# Antibody substitutions at a helix and strand site on a bacterial response regulatory domain

This site asks a binder to cover nonpolar helical side chains, including methionine, valine and isoleucine, while accommodating nearby charges and the polar backbone of a strand. The target is a bacterial response regulatory domain-containing protein, and the binder is an antibody Fv. All structures and binding effects described here are computed rather than measured.

Target sequence: MSAPTILVTDDDEAIREVVQMTLEIIAGWSVLTAASGAEAVEVARAHQPDAVLMDMMMPGMNGLEATAALAADETTRHIPVVLLTAKAQVDDAPGVRGVIAKPFAARELPAQMAELLGWPAP

Starting design: VH: QVQLVQSGAEVKKPGSSVKVSCKASGYTSTYYTYHWVRQAPGQGLEWMGIIIPFLDYAYYNQRFKGRVTITADESTSTAYMELSSLRSEDTAVYYCARNENLGMYLEYWGQGTLVTVSS VL: DIVMTQTPLSLSVTPGQPASISCRSSQSLQNPNGINRLHWYLQKPGQSPQLLIYKVSNRFSGVPDRFSGSGSGTDFTLKISRVEAEDVGVYYCMQSSPPTVTFGQGTKLEIK

Predicted structure:
Amino acid sequence: MSAPTILVTDDDEAIREVVQMTLEIIAGWSVLTAASGAEAVEVARAHQPDAVLMDMMMPGMNGLEATAALAADETTRHIPVVLLTAKAQVDDAPGVRGVIAKPFAARELPAQMAELLGWPAP
Amino acid sequence: QVQLVQSGAEVKKPGSSVKVSCKASGYTSTYYTYHWVRQAPGQGLEWMGIIIPFLDYAYYNQRFKGRVTITADESTSTAYMELSSLRSEDTAVYYCARNENLGMYLEYWGQGTLVTVSS
Amino acid sequence: DIVMTQTPLSLSVTPGQPASISCRSSQSLQNPNGINRLHWYLQKPGQSPQLLIYKVSNRFSGVPDRFSGSGSGTDFTLKISRVEAEDVGVYYCMQSSPPTVTFGQGTKLEIK
């Protein structure tokens, strides 16, 4: 049985690295990364992750736009997206499974994601 | 510039414990790791374990059979490694190392601490 | 457990000549992004180890450009284009696929 693969998308390299290490160490998950919404769409199509953790605020294609692009594509619309955002409200959008607020406690992140995704607690 | 200064050499009896300290200075990172590595005389490097203070997480090389404990005190910028139930084959130089960016490679190394276990 | 095997274990080189050290892992070190978690260290006589190259090919700050690294998956190489007297010591490869870290056995480089 292989660990699930998460695509972590954030334009901040430090946040990407923190989240990657957290998910790998605490949950034992496989992690792919993307530095932009456009890259996230490309990586999701090519690698078919089991879920996406998507930052909301990114230059160019933001997190909601990237999520909408994934939902519109037949090959990626099945992939649940968890948004990482400082905003208190997020409109219902196709493909958004849940929201994690910034700032977040990194060591709690795997459990929060597992709960939103309906996965076994890590 | 990151500097790691370790506590001084120790001479120990079999069956006792040793605790080596590693004080960091000159760092700028919020997210970092400490590793401990030892080297017996004339031998290669042996990884002992890691602590990731940011995650409250430590992981140890199973070859030490639960004899090693690694801790960190962020208020004093100091990491510790304790090895219990010492044996003569635990005679080695013990190094701490720190990574400033969570890359899991050992960027900065302490000067080493010789621990001699003899009866 | 990932086993790291270095060859040769000892190397005697005339100053100015190239040197090459091989490191093989029992499992692929490549993560899903294509990043290989393989690093190189030098321990000069009487000194602590020092980082030379991280993630296969990235020279650490202050490392001369005569040092280069290559490889992927299970096979990796450290090359020194022109060995100098200051390059003597023991070279270690290291894998760091979380949460574990494993060193190779070391390769002693001497000047002949």
């Amino acid at each position: 049985m292989s660990a699930p693969t998460i695509l972590v998308t954030d334009d901040d390299e430090a946040i990407r690295e923190v989240v990657q290490m957290t998910l790998e160490i605490i949950a034992g998950w496989s992690v792919l990364t993307a530095a932009s919404g456009a890259e996230a769409v490309e990586v999701a199509r090519a690698h078919q992750p089991d879920a996406v953790l998507m930052d909301m605020m990114m230059p160019g294609m933001n997190g909601l736009e990237a999520t909408a692009a994934l939902a519109a594509d037949e090959t990626t619309r099945h992939i649940p997206v968890v948004l990482l955002t400082a905003k208190a409200q997020v409109d219902d959008a196709p493909g958004v499974r849940g929201v994690i607020a910034k700032p977040f406690a990194a060591r709690e992140l795997p459990a929060q994601m597992a709960e939103l995704l309906g996965w076994p607690a890590p | 510039q990151v500097q790691l200064v370790q506590s001084g050499a120790e001479v120990k009896k079999p069956g006792s414990s040793v605790k080596v300290s590693c004080k960091a200075s000159g760092y700028t990172s919020t997210y970092y790791t400490y590793h401990w590595v030892r080297q017996a005389p004339g031998q290669g490097l042996e990884w002992m374990g890691i602590i990731i203070p940011f995650l409250d997480y430590a992981y140890y090389n199973q070859r030490f059979k639960g004899r090693v404990t690694i801790t960190a005190d962020e208020s004093t910028s100091t990491a510790y490694m304790e090895l219990s139930s010492l044996r003569s084959e635990d005679t080695a130089v013990y190094y701490c190392a720190r990574n400033e960016n969570l890359g899991m490679y050992l960027e900065y190394w302490g000067q080493g601490t010789l621990v001699t276990v003899s009866s | 457990d990932i086993v790291m095997t270095q060859t040769p274990l000892s190397l005697s080189v005339t100053p100015g000549q190239p040197a090459s050290i091989s490191c093989r892992s029992s499992q692929s070190l490549q993560n899903p992004n294509g990043i290989n978690r393989l690093h190189w260290y030098l321990q000069k006589p009487g000194q602590s180890p020092q980082l030379l190259i991280y993630k296969v090919s990235n020279r650490f700050s202050g490392v001369p450009d005569r040092f280069s690294g290559s490889g992927s998956g299970t096979d990796f190489t450290l090359k020194i284009s022109r060995v100098e007297a200051e390059d003597v010591g023991v070279y270690y490869c290291m894998q760091s696929s979380p949460p574990t870290v494993t060193f190779g056995q070391g390769t002693k480089l001497e000047i002949k």

Numbering is sequential along each chain, and binder residues are marked VH or VL.

## VH Leu55 to Ser

VH Leu55, in CDR-H2, rests against target Thr22, Ile26 and Ala106. With serine here, the variant is predicted to bind more weakly than the starting design. It has no reliable pose, but a small polar side chain probably covers this largely nonpolar patch poorly. Leucine stays.

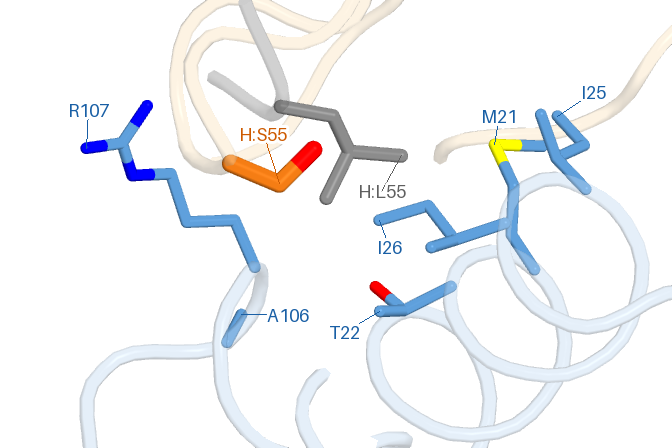
VH Leu55 to Ser near target Thr22, Ile26 and Ala106, with the old side chain gray, the new one orange and target residues blue. Here and below, any dashes link polar atoms that lie close in one sampled model; the description keeps to bonds found in a majority of the models.

## VH Tyr31 to Asp and VL Val56 to Ala

VH Tyr31, in CDR-H1, lies against target Val18, while VL Val56, in CDR-L2, makes no consistent contact. Substituting aspartate and alanine, respectively, pushes predicted binding downward. The binder's placement becomes uncertain. A charge beside valine could be costly, but this pair does not separate the two effects. Neither substitution is kept.

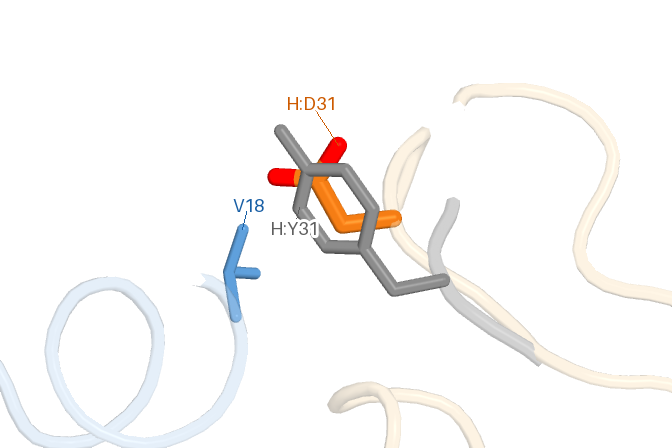
VH Tyr31 to Asp beside target Val18.

## VL Pro32 to Arg and VL Asn33 to Met

Both original CDR-L1 residues touch target Leu32, and VL Asn33 also hydrogen bonds to the backbone of target Thr33. Relative to the starting design, the variant with arginine and methionine is expected to bind worse. No dependable pose emerges. Methionine lacks asparagine's hydrogen-bonding amide, and removing proline may loosen the loop, so either could contribute. Both are dropped.

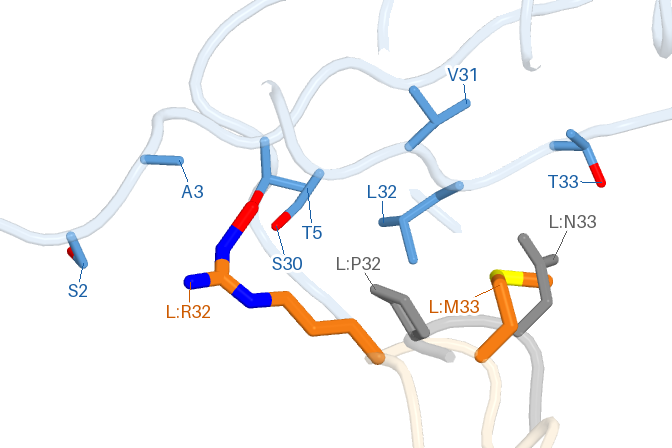
VL Pro32 to Arg and VL Asn33 to Met near target Val31, Leu32 and Thr33.

## VH Thr30 to Lys

VH Thr30, in CDR-H1, has no persistent contact with the target. In the lysine variant, the binder's modelled hold is stronger. Lysine finds no regular partner either, so the contacts do not explain the gain. This becomes the best design so far.

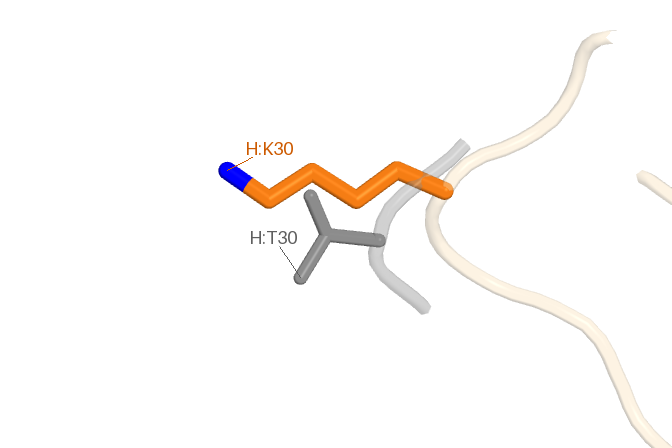
VH Thr30 to Lys, with no target residue close enough to draw.

## VH Asn101 to Leu

VH Asn101, in CDR-H3, only grazes target Glu17. With leucine swapped in, the design ends up a much weaker predicted binder. Its pose is unresolved, and so marginal an original contact hardly explains the loss. The variant is set aside.

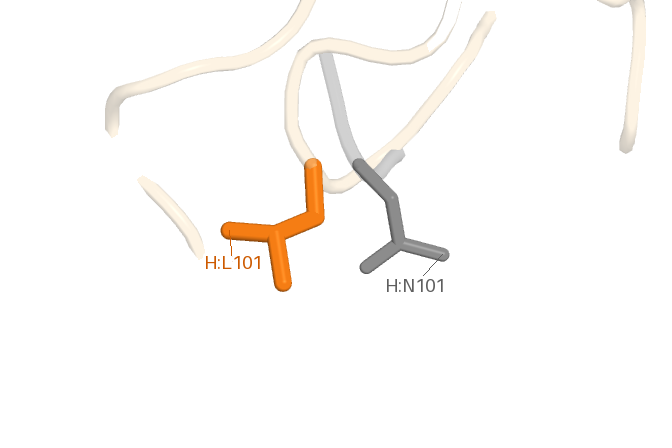
VH Asn101 to Leu, with no target residue within drawing distance.

## VH Tyr31 to Asp

Aspartate again replaces VH Tyr31 against target Val18, now as the only change to the design carrying VH Lys30. The variant is predicted to bind far more weakly than the best design so far. It cannot be placed reliably. The substitution is thus unfavorable by itself, plausibly because a short carboxylate cannot supply the ring's packing. Tyrosine stays.

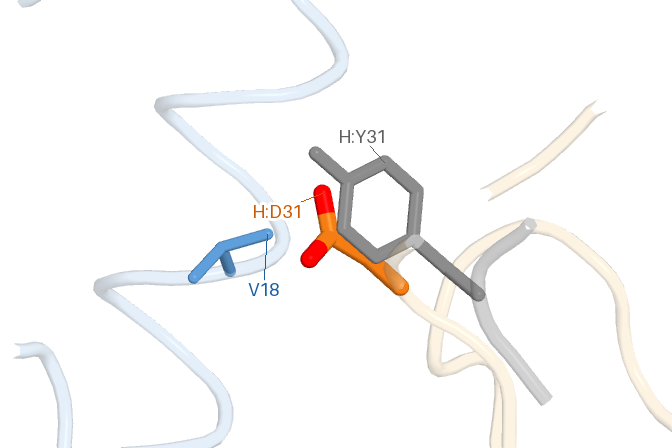
VH Tyr31 to Asp next to target Val18.

## VH Thr33 to Asn and VH Asn101 to Leu

VH Thr33, in CDR-H1, sits against target Met21, and VH Asn101 brushes target Glu17. Changing them to asparagine and leucine, respectively, moves computed binding upward, and both are carried forward.

VH Asn33 only skims target Met21, and VH Leu101 remains marginal to target Glu17. Elsewhere, VH Phe54 gains contact with target Ala106, while a backbone hydrogen bond between VH Asp56 and target Arg107 is lost. Because the leucine alone is strongly unfavorable, the two positions appear coupled: replacing the threonine may let the loops accommodate it.

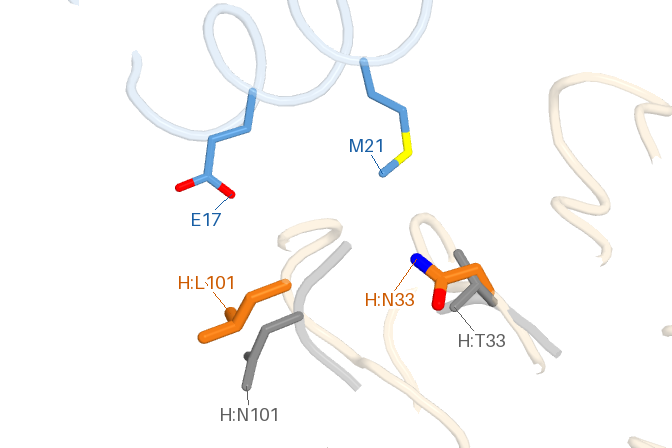
VH Thr33 to Asn and VH Asn101 to Leu with target Glu17 and Met21.

## VH Ser29 to Phe and VL Ser97 to Phe

Neither VH Ser29, in CDR-H1, nor VL Ser97, in CDR-L3, regularly meets the target. Relative to the best design so far, the double phenylalanine variant is expected to bind much worse. No clear binding geometry results. Either bulky ring might distort its loop, though the contacts offer no explanation. Both serines stay.

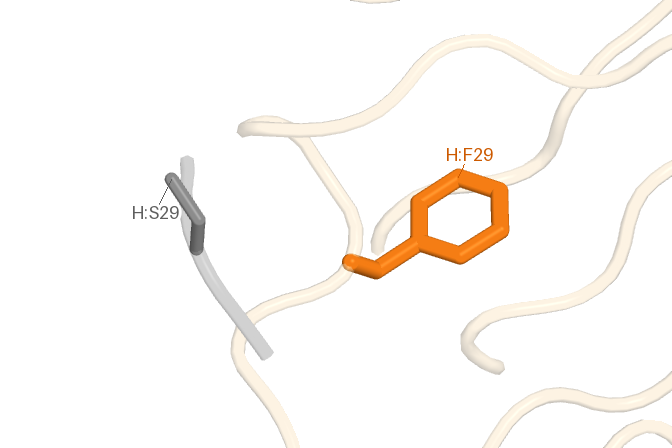
VH Ser29 to Phe, with the variant laid onto the earlier design's pose and no target residue near enough to draw.

## VH Tyr31 to Val

Valine replaces the ring of VH Tyr31, which covers target Val18. In this variant, the binder's predicted hold is far weaker, and its pose is uncertain. Nonpolar character alone seems insufficient, suggesting that tyrosine's reach or flat shape matters. Valine is not kept.

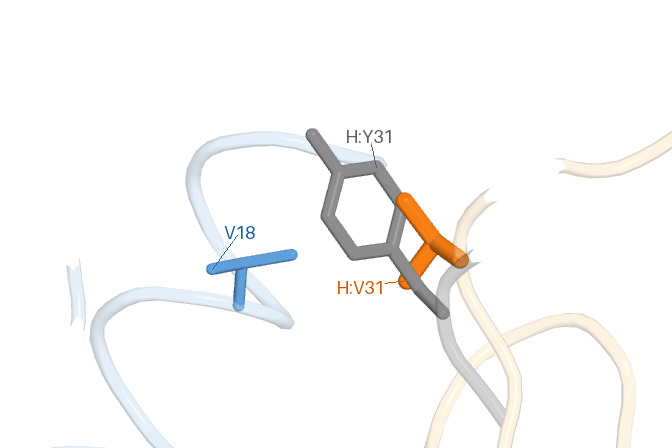
VH Tyr31 to Val beside target Val18.

## VH Leu102 to Ile and VL Val56 to Ala

VH Leu102, in CDR-H3, lies across target Glu17, Val18 and Met21, whereas VL Val56 has no stable contact. With isoleucine and alanine swapped in, respectively, the design ends up a stronger predicted binder. Both are carried forward.

VH Ile102 meets the same residues, and VL Ala56 stays out of contact. VL Lys55 gains a salt bridge to target Glu17, and VL Pro32 reaches target Val31. Meanwhile, VH Ile52 leaves target Ile25, and VH Asp56 loses a salt bridge to target Arg107. A subtle resettling of the interface may underlie the gain, but neither substitution can be credited alone.

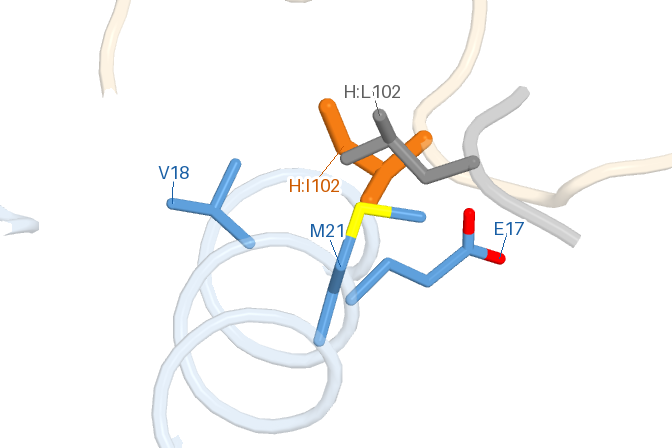
VH Leu102 to Ile with target Glu17, Val18 and Met21.

## VL Asn31 to Asp

VL Asn31, in CDR-L1, makes only glancing contact with target Gln20. The aspartate variant is predicted to bind more tightly than the best design so far, and is adopted.

VL Asp31 hydrogen bonds to target Gln20, probably helped by carboxylate being a stronger acceptor than an amide. Nearby, VL Asn33 gains a hydrogen bond to the backbone of target Val31 and loses one to target Thr33.

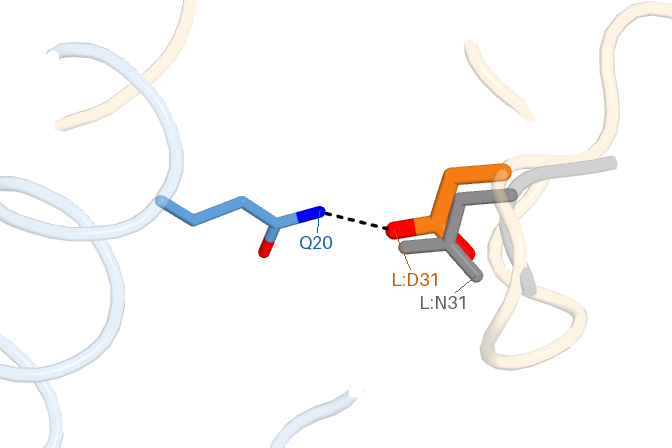
VL Asn31 to Asp beside target Gln20.

## VL Asp31 to Asn and VL Lys55 to Tyr

VL Asp31 hydrogen bonds to target Gln20, and VL Lys55, in CDR-L2, pairs with target Glu17. Substituting asparagine and tyrosine, respectively, drives predicted binding sharply downward.

The asparagine scarcely reaches target Gln20, the tyrosine has no lasting contact, and VL Asn33 trades its bond to target Val31 for one to target Thr33. Losing both polar interactions at the substituted positions probably outweighs new packing by VH Ile52 and VH Leu55 against target Ile25. Neither substitution is retained.

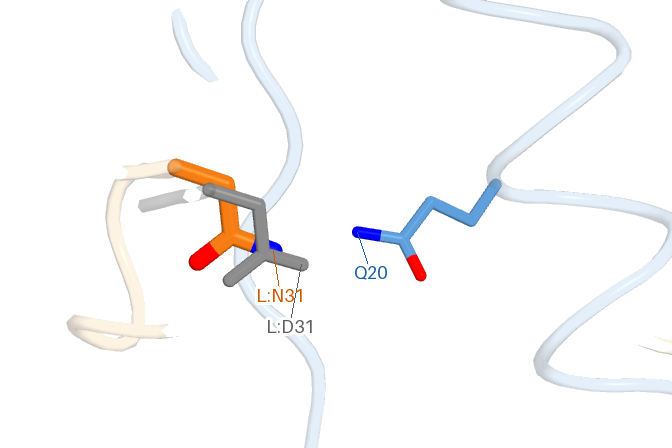
VL Asp31 to Asn beside target Gln20.

## VH Tyr31 to Leu and VL Asn33 to Ile

VH Tyr31 contacts target Val18, while VL Asn33 touches target Leu32 and hydrogen bonds to the backbone of target Val31 and Thr33. Relative to the best design so far, the variant with leucine and isoleucine is expected to bind far worse.

The pose shifts. VH Leu31 meets target Glu17, Val18 and Met21, while VL Ile33 retains only the contact with target Leu32. Some packing appears elsewhere, but VH Phe54 leaves target Ala106, VH Tyr57 leaves target Ile25, and VL Asp31 loses its bond to target Gln20. New nonpolar contacts seemingly cannot replace the hydrogen bonds, although each substitution's share is unknown. Both are dropped.

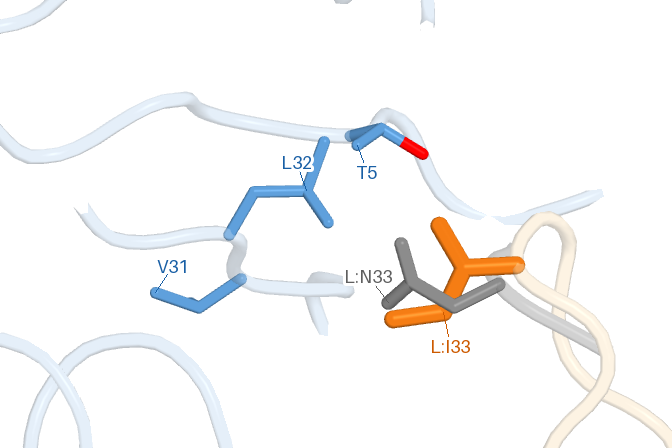
VL Asn33 to Ile near target Thr5, Val31 and Leu32, with the old binder laid onto the new pose.

## VH Asn33 to Leu

VH Asn33 only just reaches target Met21. In the leucine variant, the binder's modelled hold is essentially unchanged. Leucine does settle against the methionine, which suggests that extra packing here adds little. Asparagine stays.

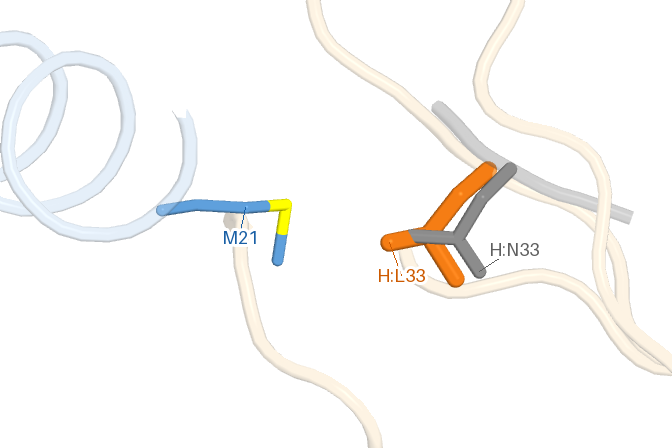
VH Asn33 to Leu beside target Met21.

## The resulting design

The best design overall carries VH Thr30 to Lys, Thr33 to Asn, Asn101 to Leu and Leu102 to Ile, together with VL Asn31 to Asp and Val56 to Ala. It is predicted to bind far better than the starting design, through a confidently modelled interface.

Final design: VH: QVQLVQSGAEVKKPGSSVKVSCKASGYTSKYYNYHWVRQAPGQGLEWMGIIIPFLDYAYYNQRFKGRVTITADESTSTAYMELSSLRSEDTAVYYCARNELIGMYLEYWGQGTLVTVSS VL: DIVMTQTPLSLSVTPGQPASISCRSSQSLQDPNGINRLHWYLQKPGQSPQLLIYKASNRFSGVPDRFSGSGSGTDFTLKISRVEAEDVGVYYCMQSSPPTVTFGQGTKLEIK

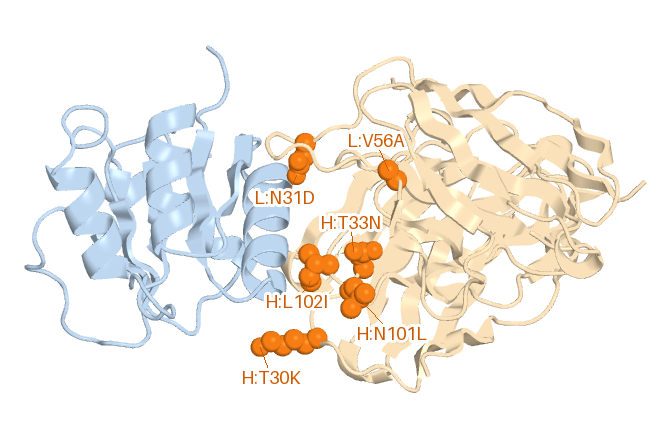
The whole final complex, with the target pale blue, the binder pale orange and side chains that differ from the start as orange spheres.

## What the target asks of a binder

The predictions favor substantial nonpolar side chains over the helices. VH Tyr31 and Phe54 cover target Val18, VH Leu55 meets target Thr22 and Ala106, and VH Ile102 spans target Glu17 and Val18. VH Ile52 and Met104 contact target Met21, while VH Tyr57 and VL Pro98 contact target Ile25.

Around this patch, they favor matched polar partners: VL Asp31 for target Gln20, VL Lys55 for target Glu17, and VL Asn33, next to VL Pro32, for the target strand's backbone. VL Arg37 pairs with target Glu24, though its importance is untested.

They argue against shorter replacements for VH Tyr31, serine at VH position 55, paired bulky rings at VH position 29 and VL position 97, and trading the VL polar contacts for hydrophobic bulk. Substitutions are best judged in combination, since VH Leu101 is disfavored with VH Thr33 but accommodated when that position holds asparagine or leucine.